The binder covered the side of a DUF3906 domain-containing protein where a β-strand runs beside a short helix, a surface of exposed backbone, hydrophobic side chains and acidic residues. The binder was a nanobody, numbered here sequentially along its chain, as is the target.

Target sequence: MNLYRFEVTLKGNEVIHVVIAAENDEDAFRLVDVEIEKHFLKLPEIQDISLYEKKKIRKGNGFVLSRLETA

Starting design: DVQLVESGGGLVQPGGSLRLSCAYSGSTYTINVVDWYRQAPGKERELVAGIRIGATNYADSTNYADSVKGRFTISRDSAKNTVYLQMNSLKPEDTAVYYCNARFRFLGISYGYWGQGTQVTVSS

Predicted starting complex, target first:
Amino acid sequence: MNLYRFEVTLKGNEVIHVVIAAENDEDAFRLVDVEIEKHFLKLPEIQDISLYEKKKIRKGNGFVLSRLETA
Amino acid sequence: DVQLVESGGGLVQPGGSLRLSCAYSGSTYTINVVDWYRQAPGKERELVAGIRIGATNYADSTNYADSVKGRFTISRDSAKNTVYLQMNSLKPEDTAVYYCNARFRFLGISYGYWGQGTQVTVSS
């Protein structure tokens, strides 16, 4: 079981980060769509889903999330 | 699961050359696009060069940022799943962490993987 952090690019160049717990990469990518659907009242158009970091889920593991400037 | 490893960074004098490598493995999907980005301290990440890998019977296509045209060349070795960025005539302004991004498309969406980056420093 891993914790995944994705960089997701939406239409209009808006960038969000989505964090997913999953067993493998394929499941993690699929679940990004599911989490976005839960979050937004109207589904945004997704242009890119890129895996940024992956870590095993265990005590003491986590991510530091900072504001990332994109073009 | 995919692994993506950049290498080839280092310290070089102005006018020098470096060759960066981006090796990817473990993908069940065919990688169709590989891009090089760079990010200098305090600046936004910017696209440097990209290669769109051609299907059977089609040639690859490449693109470059204006700031690197004529100096940088992107290429690939399909036998090794490796993309190269040959950087010639390096300038101090090219100093940055260089990142590889490997992507495939499925159902109109681009899916990608970032590397951890390799430092390039151009200094006297």

At the start, binder residues 109–114, the end of CDR3 and the first framework position after it, lay along target residues 46–52. Backbone hydrogen bonds paired the chains like strands in a sheet, while the binder's N-terminus touched the helix at target D25. All structures and effects described here came from computation, not experiment. Each mutant was built on the working design, the best so far, and compared with it.

## Mutant 1: A55→S

What A55→S did, basically, was leave predicted binding about as it was. This CDR2 position had no steady target contact with either side chain, so the added hydroxyl apparently found no partner. The swap was not kept.

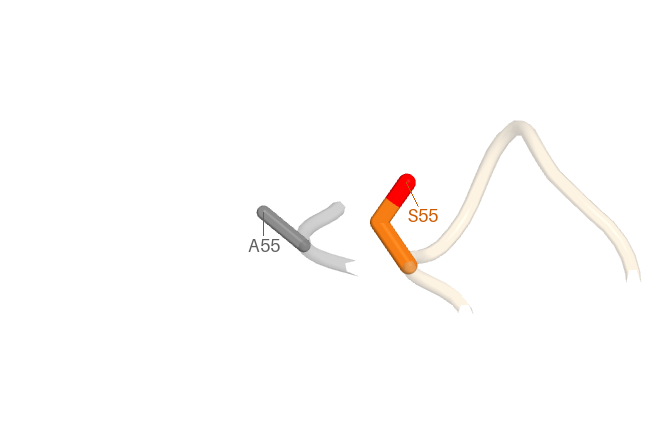
A55→S, with no target residue near enough to draw; close-ups show old side chains in gray, new ones in orange and target residues in blue. Each close-up shows one of several predicted models, with close polar atoms joined by dashes; the description keeps to bonds found in a majority of the models.

## Mutant 2: Y111→E

The Y111→E mutant was predicted to bind far more weakly than the working design. The binder's tyrosine had rested against target F29 and I49, bridging helix and strand. With glutamate, the binder could not be placed reliably. A charged carboxylate is probably a poor substitute for a ring on this hydrophobic patch, and the swap was dropped.

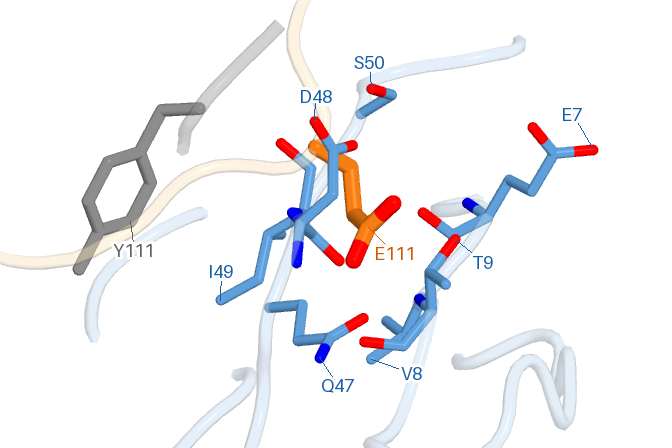
Y111→E laid onto the earlier pose, with target Q47, D48, I49 and S50.

## Mutant 3: R103→Y, S110→E, Y113→K

With R103→Y, S110→E and Y113→K, the computed interface was much worse, and the mutant was discarded. Binder R103 had formed a salt bridge with target D48, S110 had hydrogen-bonded to that same aspartate, and Y113 had touched target F29 and L51. No dependable pose remained. Trading a positive charge for a negative one near D48 may have hurt, as may putting lysine against hydrophobic residues.

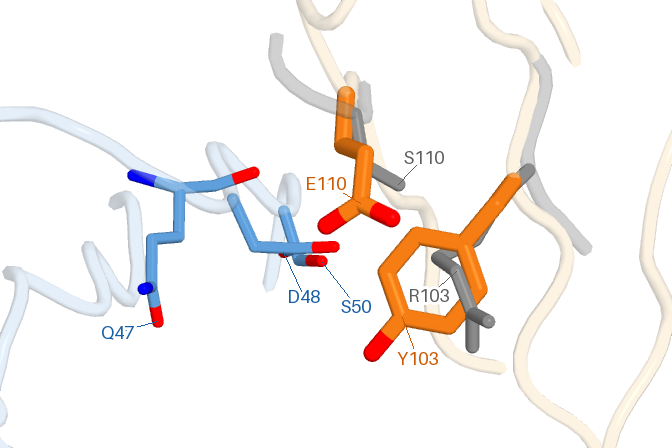
S110→E and R103→Y laid onto the earlier pose, with target Q47, D48 and S50.

## Mutant 4: S110→M, Y111→F, G112→S

Under S110→M, Y111→F and G112→S, predicted affinity fell sharply, so none was retained. Binder S110 had paired its backbone with target Q47 and I49, and G112 with I49 and L51. The mutant's placement was uncertain. Phenylalanine preserved the ring at 111, so the lost serine hydroxyl or crowding at 112 seemed likelier causes, though neither was isolated.

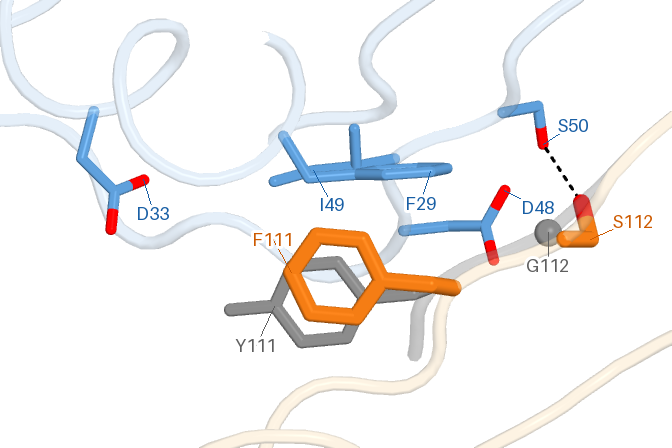
G112→S and Y111→F, with target F29, D33, D48, I49 and S50.

## Mutant 5: S110→G, G112→M, Y113→R

The modelled affinity of the S110→G, G112→M, Y113→R mutant sank far below that of the working design, which stayed in place. No convincing complex emerged. The swaps removed the hydroxyl that bonded to target D48, added bulk where the backbones met, and put a charge where tyrosine had covered target F29 and L51. Any of these could have mattered.

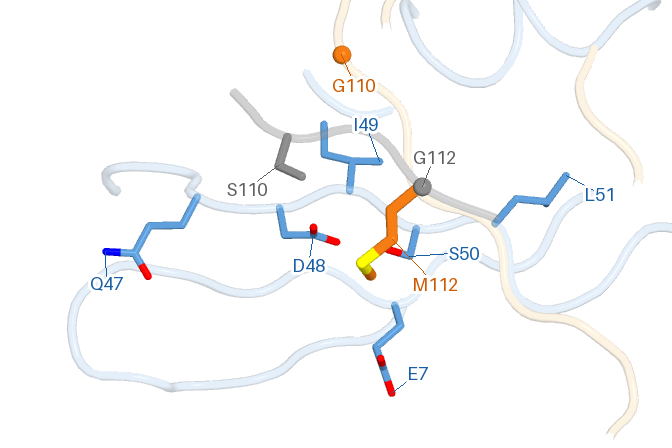
S110→G and G112→M laid onto the earlier pose, with target E7, Q47, D48, I49, S50 and L51.

## Mutant 6: I109→F, G112→Y

What I109→F and G112→Y did was greatly reduce predicted binding, and both were rejected. Binder I109 had nestled against target I46 and I49, and G112 had bonded to the target's backbone. Two new rings may have been too bulky for such close pairing, but without a trustworthy pose no particular clash could be blamed.

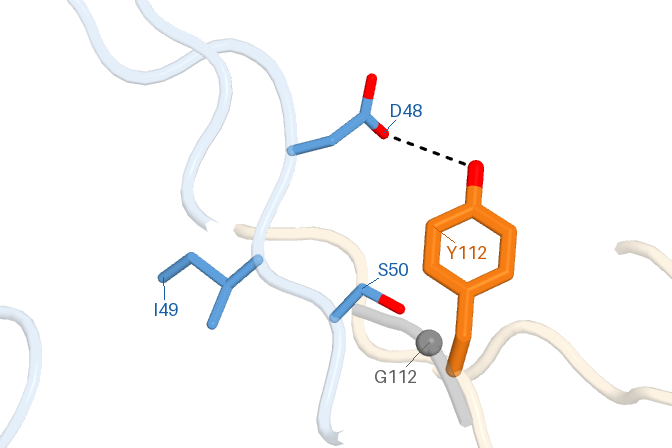
G112→Y, with target D48, I49 and S50.

## Mutant 7: R103→G, Y111→M, Y113→W

The R103→G, Y111→M, Y113→W mutant was expected to bind much less strongly and was set aside. Its position on the target was unresolved. Glycine could not replace the salt bridge to target D48, and both binder residues touching target F29 had changed shape. Keeping those two hydrophobic was not enough in this combination.

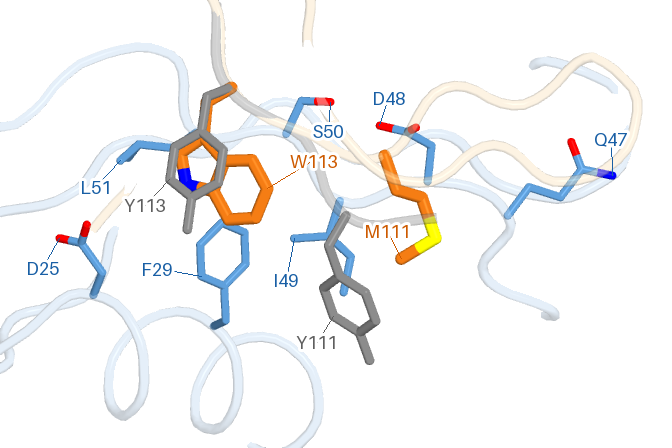
Y111→M and Y113→W laid onto the earlier pose, with target D25, F29, I49 and L51.

## Mutant 8: R103→V, Y111→T, G112→R

For R103→V, Y111→T and G112→R, the predicted interface was far poorer, leaving the working design unchanged. The binder had no reliable pose. Valine removed the charge facing target D48, threonine offered less surface to target F29 and I49, and arginine may have crowded the paired backbones.

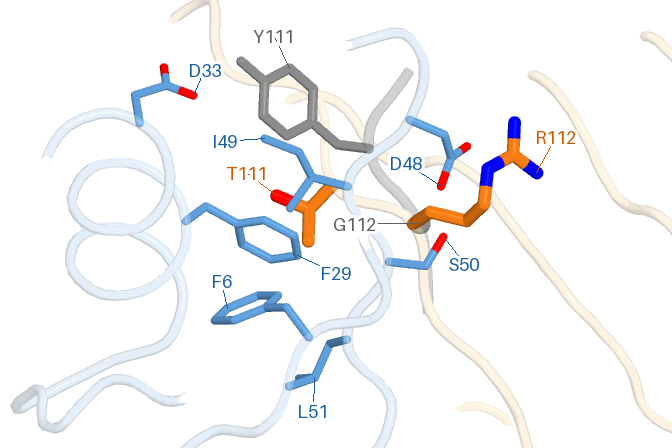
G112→R and Y111→T, with target F29, D33, D48, I49 and L51.

## Mutant 9: T28→S, F104→W, L107→G

Under T28→S, F104→W and L107→G, predicted affinity moved upward, and all three entered the working design. In CDR3, F104 had made no steady contact, whereas the larger tryptophan reached target F29. Binder Y113 also gained packing and a hydrogen bond with target D25. Binder positions 28, in CDR1, and 107 had no steady contact before or after. The added aromatic packing was a plausible cause, but W104 was not tested alone.

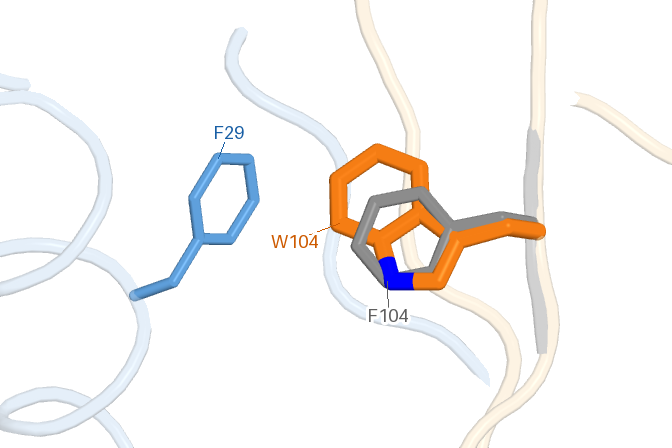
F104→W, with target F29.

## Mutant 10: Y111→G

The Y111→G mutant's computed affinity dropped far below the working design's, and the swap was abandoned. Glycine removed the side chain that had touched target F29 and I49, and no credible pose was found. Since no charge was added, this result and Y111→E together suggested that losing the tyrosine's packing was itself costly.

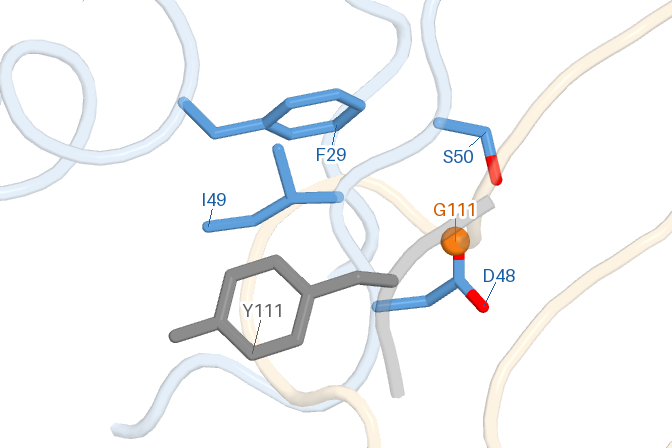
Y111→G laid onto the earlier pose, with target F29, D48, I49 and S50.

## Mutant 11: R103→Y, S110→Y

What R103→Y and S110→Y did was weaken predicted binding severely; neither was kept. In the working design, binder R103 now only grazed target D48, while S110 still packed against it and hydrogen-bonded to it. The mutant could not be positioned with confidence. Tyrosine has a hydroxyl too, but probably held it too far out to replace the serine's.

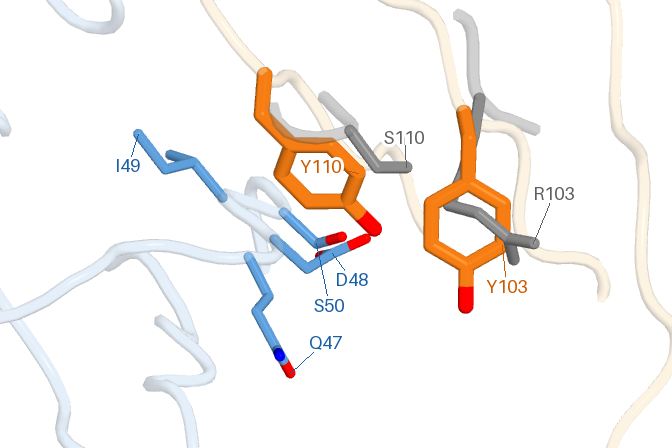
S110→Y and R103→Y laid onto the earlier pose, with target Q47, D48, I49 and S50.

## Mutant 12: S110→K, Y111→I

The S110→K, Y111→I mutant was predicted to bind far less well, and was dropped. Lysine might have complemented target D48, and isoleucine was still hydrophobic beside target F29 and I49, yet no settled pose resulted. Size and shape apparently mattered at one or both positions.

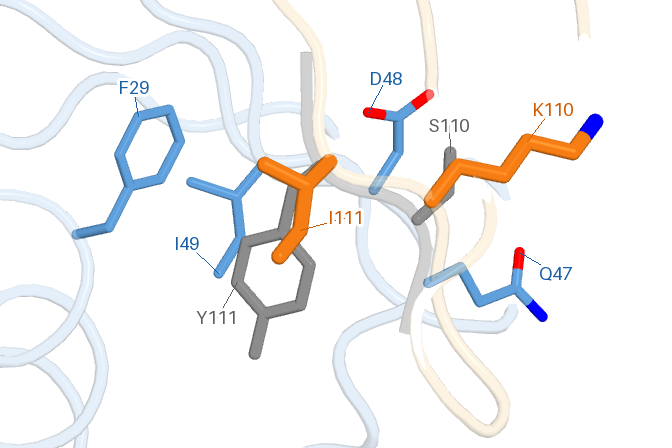
S110→K and Y111→I, with target F29, Q47, D48 and I49.

## Mutant 13: R52→G, Y113→V

With R52→G and Y113→V, the computed interface was better, and both swaps were carried forward. Binder position 52, in CDR2, had no steady contact either way. Valine gave up the tyrosine's contacts with target D25 but still touched F29 and L51. Binder W114 gained a hydrogen bond to target Y52, while binder R45 lost its salt bridge to target E7. A compact, strand-favoring valine may have suited the pairing, though the credit could not be divided between the swaps.

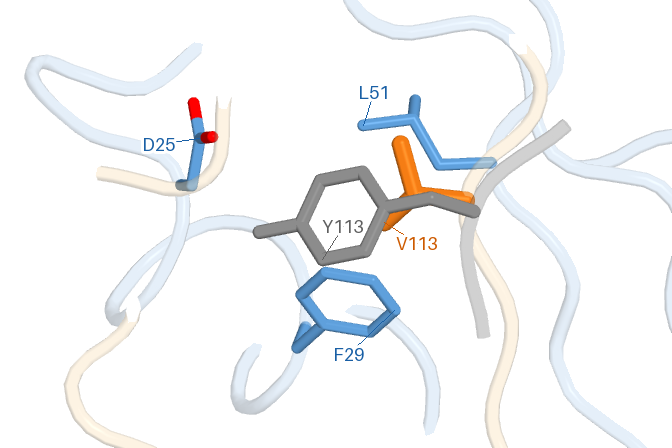
Y113→V, with target D25, F29 and L51.

## Mutant 14: S28→Y, V113→Q

Under S28→Y and V113→Q, predicted affinity moved steeply downward, and the working design stood. Binder S28 had only brushed target E26, while V113 had lain against target F29 and L51. The new pose was unreliable. A polar amide may have suited that hydrophobic spot poorly, or the added ring may have crowded the helix.

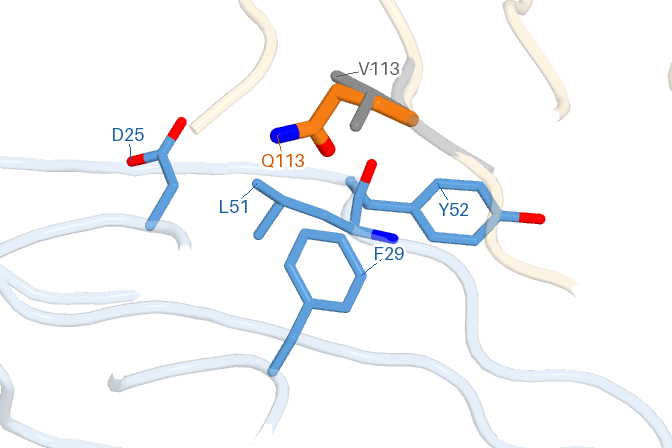
V113→Q laid onto the earlier pose, with target D25, F29, L51 and Y52.

## Mutant 15: A55→S

Tried on the updated working design, A55→S left expected affinity roughly level. Binder position 55 again made no steady contact. Elsewhere, binder R45 came to rest against target Y52, with no clear benefit, and the swap was not adopted.

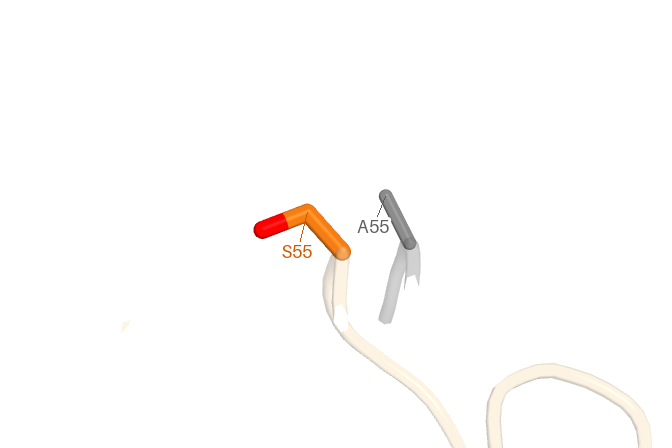
A55→S, with no target residue close enough to show.

## Mutant 16: I109→L, Y111→S, V113→L

What I109→L, Y111→S and V113→L did was cut predicted binding drastically, so they were discarded. These alternating binder residues had together covered target F29, I46, I49 and L51, and their replacements gave no firm pose. The leucines were modest changes; losing the ring at 111 could have been sufficient, judging from the single swaps there.

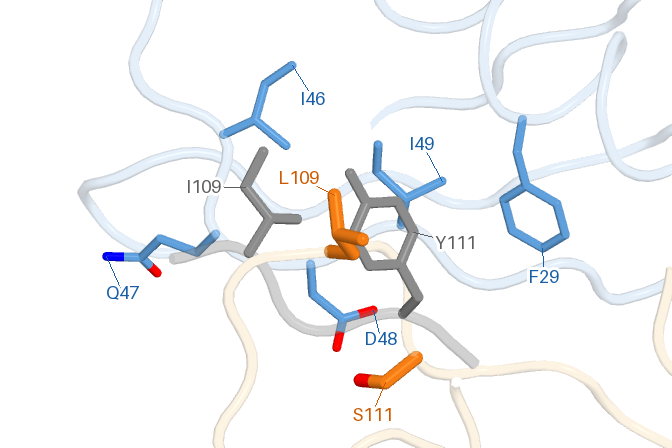
I109→L and Y111→S laid onto the earlier pose, with target F29, I46, D48 and I49.

## Mutant 17: S28→P, R103→P, V113→I

The S28→P, R103→P, V113→I mutant was modelled as a much weaker binder and was rejected. Binder R103 had by now formed a salt bridge with target D48 and a hydrogen bond with S50; S28 had lightly touched target E26, and V113 had met F29 and L51. No pose was convincing. Proline could not supply arginine's bonds and may have distorted either loop, so isoleucine's own effect remained unknown.

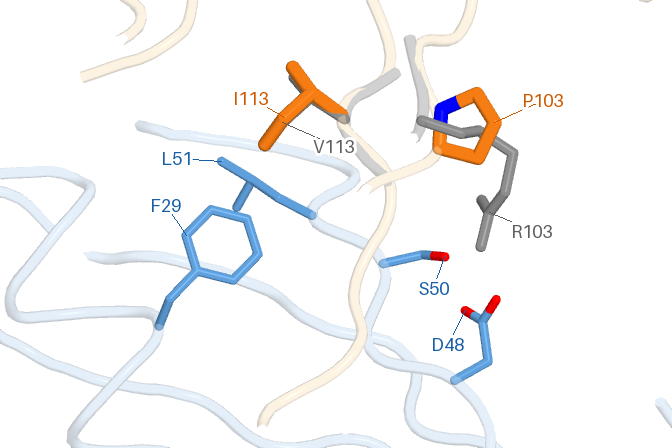
R103→P and V113→I laid onto the earlier pose, with target F29, D48, S50 and L51.

## Mutant 18: N32→D

With N32→D, the predicted interface improved, and the swap was kept. Neither side chain at this CDR1 position made steady contact with the target, so the contacts did not explain the gain.

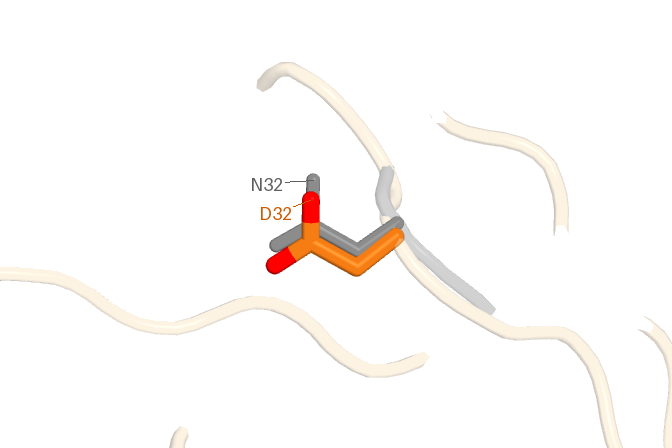
N32→D, with no target residue within drawing range.

## The final design

Mutant 18 was the best overall, carrying T28→S, N32→D, R52→G, F104→W, L107→G and Y113→V. It was predicted to bind far better than the starting design, with moderate confidence in the modelled interface.

Final design: DVQLVESGGGLVQPGGSLRLSCAYSGSSYTIDVVDWYRQAPGKERELVAGIGIGATNYADSTNYADSVKGRFTISRDSAKNTVYLQMNSLKPEDTAVYYCNARWRFGGISYGVWGQGTQVTVSS

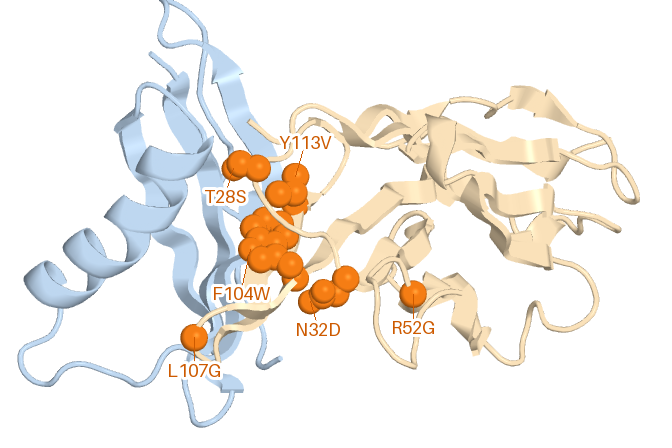
The final complex, with the target in pale blue, the binder in pale orange and side chains that differ from the start as orange spheres.

The predictions favored a binder that paired its backbone with target Q47, I49 and L51 through S110, G112 and W114, and covered the neighboring hydrophobic patch. Tyrosine at binder 111, against target F29 and I49, had the most direct support. Around it, the favored designs had isoleucine at 109 against target I46 and I49, compact valine at 113 against F29 and L51, and tryptophans at 104 and 114 against F29 and Y52, respectively. On the polar side, they kept small S110 and positive R103 beside target D48.

The predictions argued against removing the ring at binder 111. They also disfavored side chains at 112, replacements for I109, S110 or R103, and charged or amide groups at 113, although those swaps were only tried in combinations and remain less certain lessons.